Student: What chemical problem does this site on LptA, the lipopolysaccharide export protein from Gammaproteobacteria, pose for a binder?

Tutor: It offers a strand whose backbone needs hydrogen-bond partners, lined with both hydrophobic and acidic side chains. A binder has to suit all of these at once. Every structure and binding outcome we discuss is computed, not measured.

Student: The target sequence is: MNFFRLILLLFLFASSPAKALESDADQPIYIESNSAFYDEKTGKSIYTGDVIFKQGTLHIKADKIEAFTVKGELEKAIAYGNPVQFRQIPKPGKEEIRGTSKRAEYYVDRDTIVLIGDAVVHQGDNTYASDWIEYDQIKGTIKAGEKTSDTKRVKIILHPKNGDKNDKSKP

The starting minibinder, 82 residues long, is: DELQVVTVEASSREALERVLEVANEELRKLAAAGRRPGVLPGRKTPLYVVQREEGRYRLAVLFRGRAEDARSIEEALRRAAQ

Folding the sequences together gives this model.
């Protein structure tokens, strides 16, 4: 690429800030599976077999996803797996968030993912482990343990700037 | 604008990726023209549903638009799938 083309690319990005998409919620929803079933009368879809869900940077892998629609519009999705895996870059320039659980629930109207059952989320160098984790995609915030009175304590691993250098959970 | 469904088959992952790129471009053109191709109220999100079948891929693109938009998009997607 010559110097002139490089300058043009920089001006295009700078002159059109509104062309950058604001969030994953504004991106097309993509669902891929081996099998798909849709019941038009109930608005329930069932996707099975190496299911992949994508919306922008949000990627979810599961064994099964159930999607619930009302009047042809998605309201909620529930993913099941051993484990369910997700990853997302919540905002441009932020570090990728990754998580696993036995079940994940995606609430479209509030852009929230809830991880249930042996849930683990990695956010940068931080790790959250709980039976229940809520991730707000818009705020980029993580809540752990608010509904985990059942089996496991919330565990949070924060990397101090000085300290144990051989911790394998550190960068 | 009303709910439209366009279907196309791709014979490989690479063909599917070409089709998805074209679908994204076509739907962005609708959005840039002031149309609202999203399927949910208050949202701008089209829906892509892909079913894998023995190395082939069946894609359904769900969006809000006119019948003319659906025919145009279908033709573009079928060309990309080849």
């Amino acid at each position: 690429m010559n110097f002139f083309r490089l300058i043009l690319l920089l001006f295009l990005f700078a002159s059109s800030p509104a062309k950058a998409l604001e969030s994953d919620a504004d991106q097309p929803i993509y669902i891929e599976s081996n099998s798909a079933f849709y019941d038009e009368k109930t608005g329930k879809s069932i996707y099975t077999g190496d299911v992949i869900f994508k919306q922008g940077t949000l990627h979810i892998k599961a064994d099964k996803i159930e999607a619930f629609t009302v009047k042809g519009e998605l309201e909620k999705a529930i993913a099941y797996g051993n484990p369910v895996q997700f990853r997302q870059i919540p905002k441009p320039g932020k570090e990728e968030i990754r998580g696993t659980s036995k079940r994940a629930e995606y609430y479209v109207d509030r852009d929230t993912i809830v991880l249930i059952g042996d849930a683990v989320v990695h956010q940068g160098d931080n790790t959250y482990a709980s039976d229940w984790i809520e991730y707000d995609q818009i705020k980029g915030t993580i809540k752990a343990g608010e509904k985990t009175s059942d089996t496991k304590r919330v565990k949070i691993i924060l990397h101090p700037k000085n300290g144990d250098k051989n911790d394998k959970s550190k960068p | 604008d009303e709910l439209q469904v366009v279907t196309v088959e791709a014979s490989s992952r690479e063909a599917l990726e070409r089709v998805l790129e074209v679908a994204n471009e076509e739907l962005r053109k609708l959005a840039a023209a002031g149309r609202r191709p999203g399927v949910l109220p208050g949202r701008k999100t089209p829906l892509y549903v892909v079913q894998r079948e023995e190395g082939r891929y069946r894609l359904a693109v769900l969006f809000r638009g006119r019948a003319e938009d659906a025919r145009s998009i279908e033709e573009a997607l079928r060309r990309a799938a080849q």

How do they meet?

Tutor: The binder's second strand pairs with the target's backbone at Ile29, Ile31 and Ser33. Binder Leu20, Tyr48 and Val50 rest against target Tyr30, while binder Arg13 and Arg52 form salt bridges with target Glu32.

Student: What does the first round, V50Q, do?

Tutor: It brings a large predicted loss. Binder Val50 lies against target Tyr30 and Glu32, its backbone bonded to Ile31 and Ser33. With glutamine, no reliable pose emerges. A compact, strand-favoring hydrophobic residue probably suits this spot better than a long polar one.

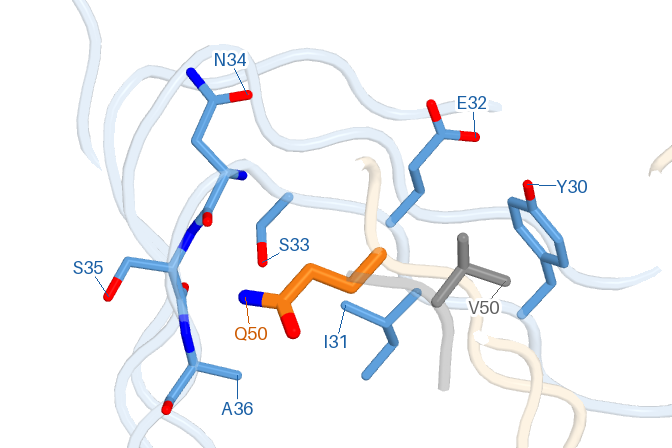
V50Q overlaid on the earlier pose near target Tyr30, Ile31, Glu32 and Ser33, with the old side chain gray, the new one orange and target residues blue. Here and below, any dashes link polar atoms that lie close in one sampled model; a bond that most other predictions lack is treated as absent in the text.

Student: And R52K/R64L?

Tutor: That scores below the running best. Binder Arg52, on the pairing strand, touches target Glu32, Ser33 and Asp50, and hydrogen-bonds to Asn34 and the backbone of Gly49 and Asp50. In a shifted pose, lysine keeps the Glu32 salt bridge and Ser33 backbone bond but loses the wider network. Binder position 64, on the third strand, has no steady contact either way, so lysine is the likelier cause, though the pair isn't separated.

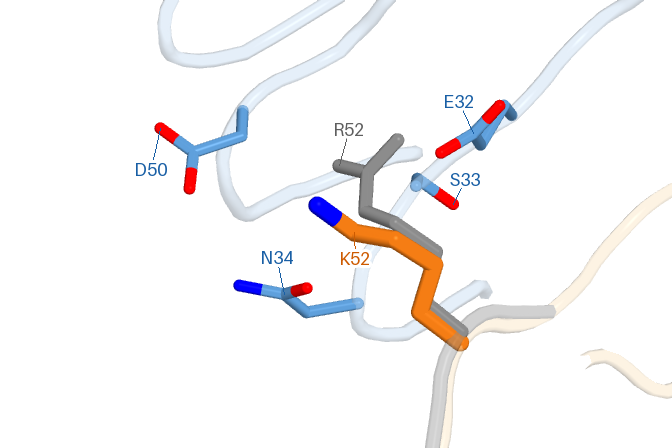
R52K beside target Glu32, Ser33, Asn34 and Asp50, with the old binder overlaid on the new pose.

Student: What about R52N?

Tutor: The modelled interaction gets much weaker. The binder moves, and asparagine hydrogen-bonds to target Glu32 and keeps the Ser33 backbone pairing. Short and neutral, it supplies neither the salt bridge nor the reach to Gly49 and Asp50.

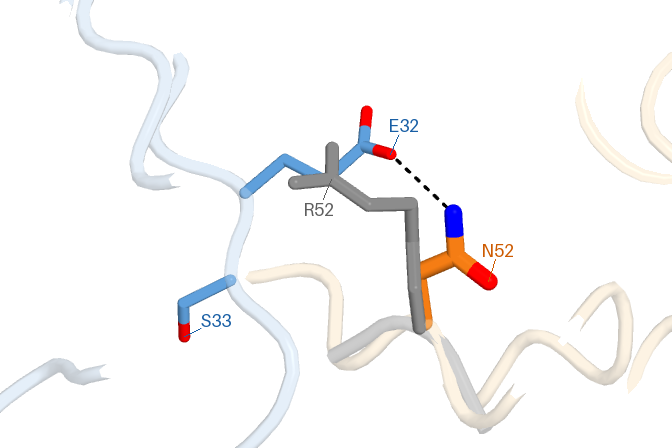
R52N near target Glu32 and Ser33, with the old binder overlaid on the new pose.

Student: How does R52Y fare?

Tutor: It scores far below the running best, and its placement is too uncertain to read contacts from. A rigid, neutral ring presumably cannot reproduce arginine's charge and spread of hydrogen-bond donors.

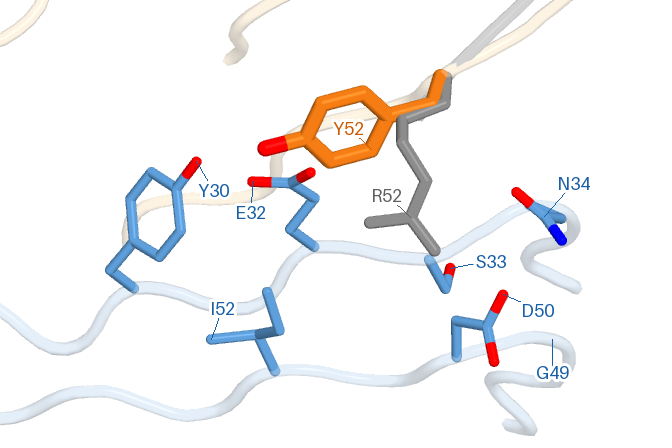
R52Y overlaid on the earlier pose near target Glu32, Asn34, Gly49 and Asp50.

Student: What happens with Y57F?

Tutor: It is predicted to improve binding and joins the running best. Binder position 57, on the third strand, only grazes target Glu32, with or without the hydroxyl. The contacts don't explain the gain.

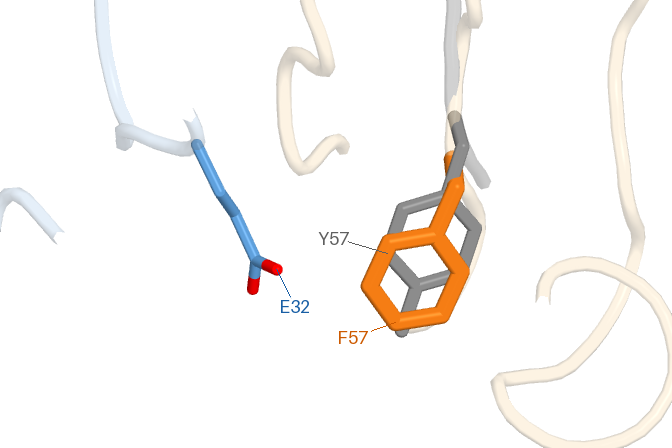
Y57F next to target Glu32.

Student: And L47P/V49I on that background?

Tutor: The pair is predicted to impair binding greatly. Both sit on the pairing strand. Binder Leu47 touches target Ile29 and Ile31, whereas proline reaches only Ile29. Isoleucine at 49 keeps valine's contact with target Tyr47 and adds Ile31. Binder Arg43 gains a bond to the backbone of target Ala25, but binder Thr45 leaves Asp26 and Gln27, and binder Pro46 loses its backbone bond to Ile29. Proline may distort the strand's start, although neither replacement is tested alone.

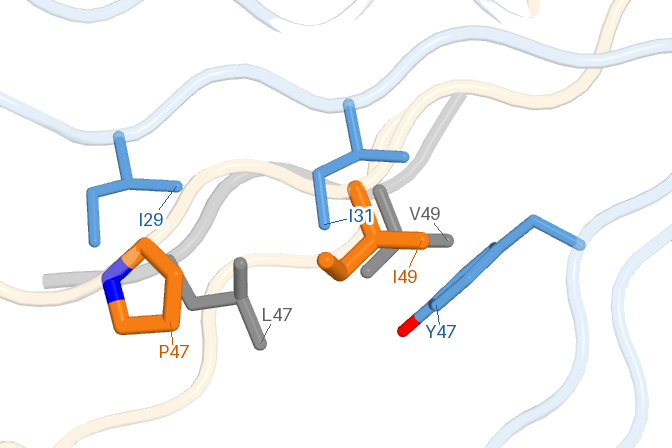
L47P/V49I beside target Ile29, Ile31 and Tyr47.

Student: What does L40F give?

Tutor: The prediction is essentially unchanged, so leucine stays. In this design, the binder's loop residue Leu40 has no lasting target contact, while phenylalanine reaches target Thr69, Glu73 and Leu74. Extra contact need not bring a predicted gain.

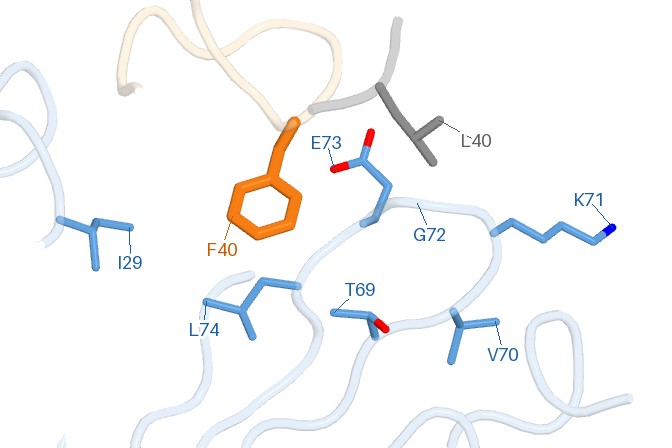
L40F near target Thr69, Glu73 and Leu74.

Student: And R52V?

Tutor: There is a large predicted loss. Valine retains contact with target Glu32 and the Ser33 backbone bond, but has no polar side chain. Elsewhere, binder Leu40 meets target Leu74, binder Arg43 forms a salt bridge with target Asp111, and binder Gln51 bonds to the backbone of target Asn34. These apparently cannot make up for arginine's network.

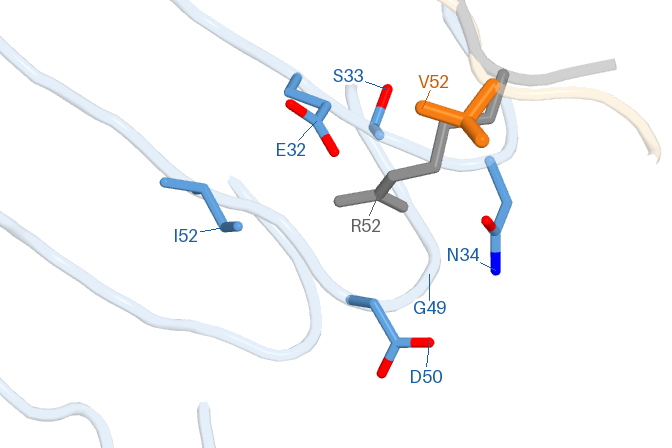
R52V near target Glu32, Ser33, Asn34 and Asp50.

Student: How about Y48R/Q51K?

Tutor: The modelled interaction becomes far weaker, with no dependable pose. On the pairing strand, binder Tyr48 lies against target Pro28 and Tyr30 and bonds to the backbone of Ile29 and Ile31, while binder Gln51 only brushes Ser33, Asn34 and Ser35. Trading a ring that stacks against other rings for a flexible cation is the likelier problem, but lysine could contribute.

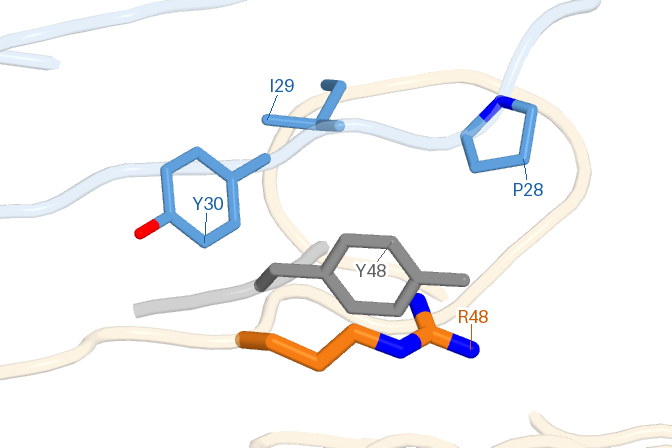
Y48R beside target Pro28, Ile29 and Tyr30.

Student: What comes of V39F/T45A?

Tutor: It scores above the running best, and both replacements are carried forward. Both are loop positions. Binder residue 39 has no steady target contact before or after. Thr45 touches target Asp26 and Gln27, whereas alanine settles against Ile29 as the pose shifts. A small nonpolar side chain may fit better there, but phenylalanine could act indirectly, so the credit stays with the pair.

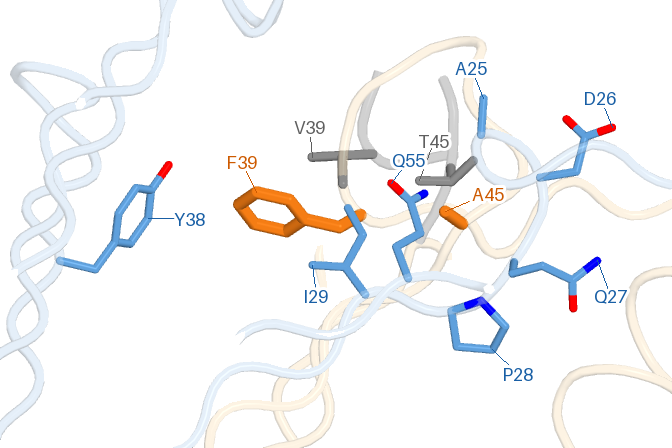
V39F/T45A with target Asp26, Gln27, Pro28 and Ile29.

Student: And R52E?

Tutor: Binding is predicted to be severely impaired, and no trustworthy pose remains. The replacement puts a negative charge where arginine meets target Glu32 and Asp50, so repulsion is a plausible reason.

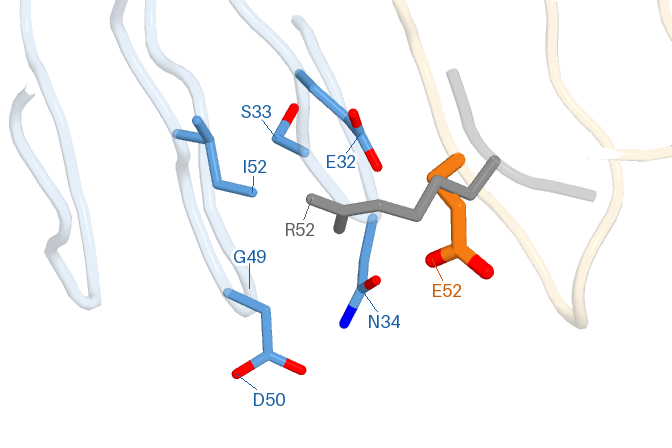
R52E near target Glu32, Asn34 and Asp50.

Student: What does R52Y do in the current design?

Tutor: It again scores far below the running best, without a reliable placement. The replacements adopted since evidently don't make up for losing arginine's salt bridge and hydrogen bonds.

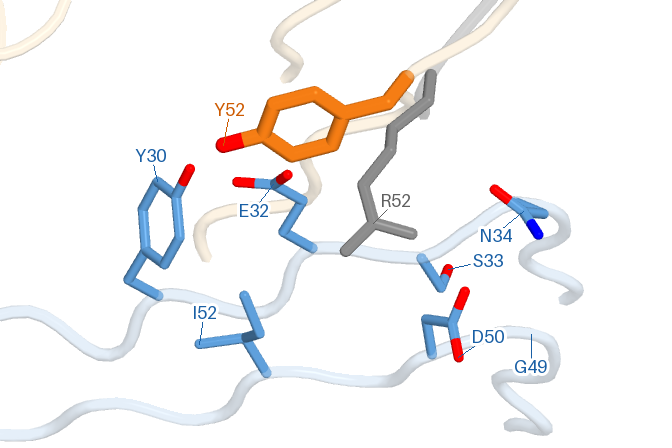
R52Y overlaid on the earlier pose beside target Glu32, Ser33, Asn34 and Asp50.

Student: And Y48F/R52Q?

Tutor: This round gives a large predicted loss. Phenylalanine preserves tyrosine's contacts with target Pro28 and Tyr30 and its backbone pairing. Glutamine, in a shifted pose, keeps only the Ser33 backbone bond. That points to position 52, but doesn't establish that phenylalanine is harmless.

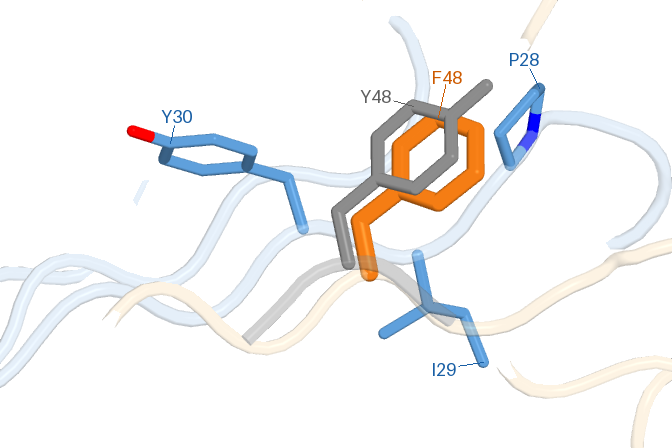
Y48F beside target Pro28, Ile29 and Tyr30.

Student: What about R13Y/L47I?

Tutor: The modelled interaction weakens sharply. On the binder's first helix, tyrosine exchanges Arg13's salt bridge to target Glu32 for a hydrogen bond, and touches target Leu6. Isoleucine at 47 keeps target Ile29 but loses Ile31. The pose changes, and binder Ala45 slips from Ile29 to Pro28. The lost charge, the poorer hydrophobic fit or both could be responsible.

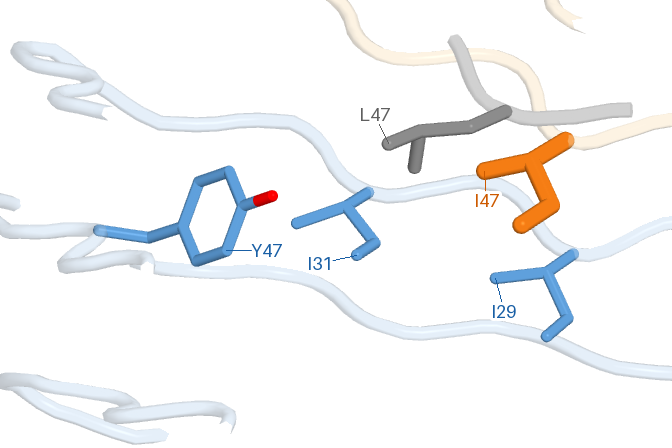
L47I near target Ile29, Ile31 and Tyr47.

Student: How does L40F/L47Y turn out?

Tutor: It scores far below the running best. Binder Leu40 by now touches target Glu73, and phenylalanine drops that contact. Tyrosine at 47 keeps target Ile29 but trades Ile31 for Leu74, while the binder shifts and its Ala45 leaves Ile29. Since L40F alone made little difference earlier, the bulky tyrosine is the stronger suspect, though the background has changed.

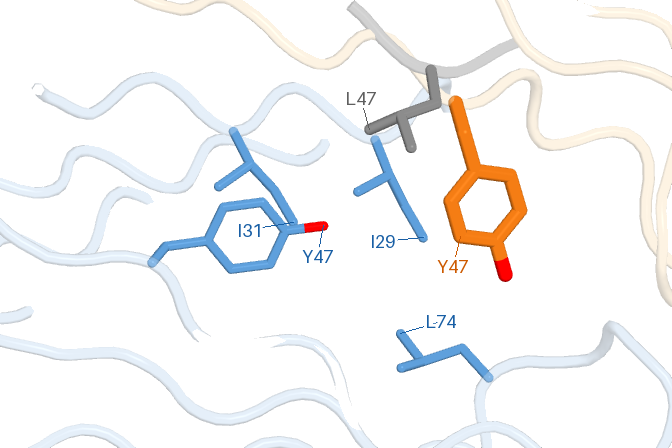
L47Y among target Ile29, Ile31, Tyr47 and Leu74.

Student: And L40F/Y48K?

Tutor: The pair is predicted to impair binding heavily, leaving the pose unresolved. It replaces both the leucine at target Glu73 and the ring against target Pro28 and Tyr30. As with arginine, a flexible cation at 48 probably fits poorly, though both come with a second replacement.

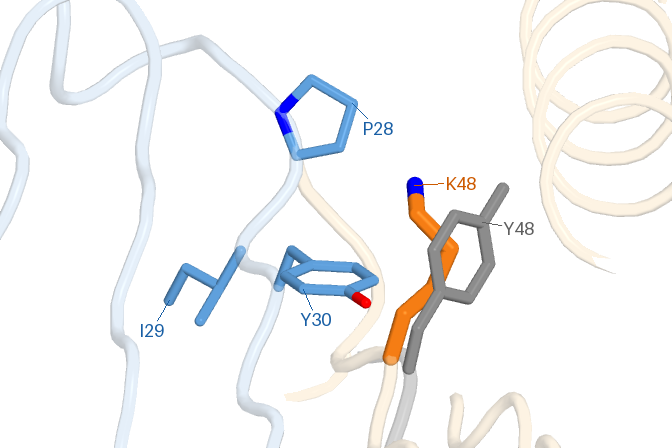
Y48K beside target Pro28, Ile29 and Tyr30.

Student: What does L3F/P46Q do?

Tutor: The modelled interaction gets much weaker. Binder position 3, on the first strand, makes no steady target contact either way. Glutamine at loop position 46 keeps proline's contact with target Pro28 and backbone bond to Ile29. The pose shifts, and binder Gln51 gains a bond to the backbone of target Asn34. These contacts don't account for the loss; proline's rigidity may matter, or phenylalanine may disturb the fold.

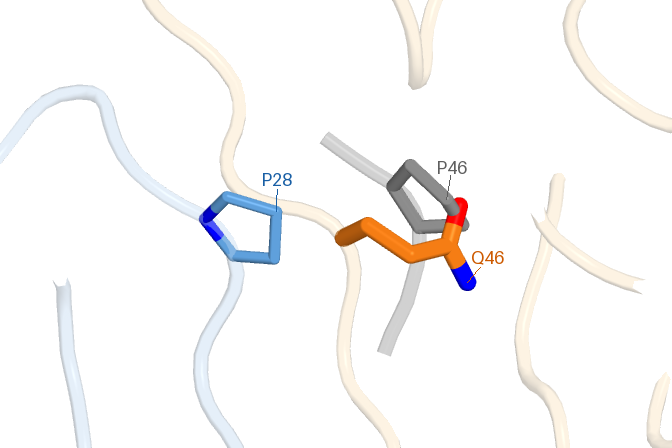
P46Q beside target Pro28, with the old binder overlaid on the new pose.

Student: Which design is best overall?

Tutor: The one carrying V39F/T45A/Y57F. It scores far above the start, with a confidently predicted interface.

Its sequence is: DELQVVTVEASSREALERVLEVANEELRKLAAAGRRPGFLPGRKAPLYVVQREEGRFRLAVLFRGRAEDARSIEEALRRAAQ

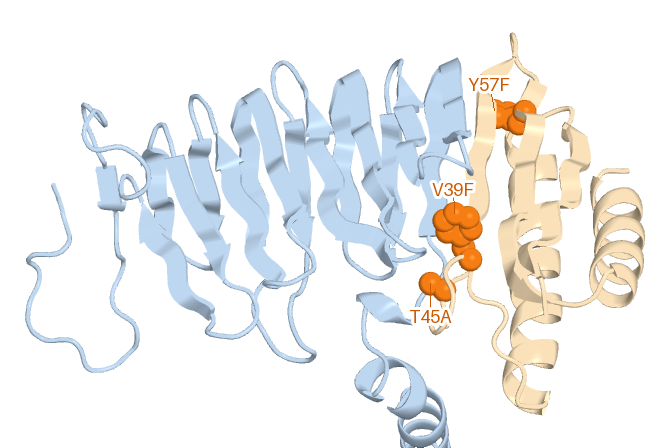
The final complex, with the target pale blue, the binder pale orange and the side chains changed by V39F/T45A/Y57F as orange spheres.

Student: So what does this target want from a binder?

Tutor: The predictions favor a strand paired with target Ile29, Ile31 and Ser33. Binder position 52 wants arginine, which combines a salt bridge to target Glu32 with hydrogen bonds to Asn34 and the Gly49 and Asp50 backbone. Position 50 favors compact, hydrophobic valine over glutamine. With less certainty, because the evidence comes from paired replacements, they favor an aromatic ring at 48 against target Pro28 and Tyr30, leucine at 47 spanning Ile29 and Ile31, proline at 46, and arginine at 13 facing Glu32. Alanine at 45 together with phenylalanine at 39 gives a predicted gain, as does phenylalanine at 57.

The predictions argue against neutral or acidic residues at 52, and even against lysine there. Cations at 48 and proline, isoleucine or tyrosine at 47 also look unfavorable, and new contacts at the periphery are not predicted to make up for disrupting this core.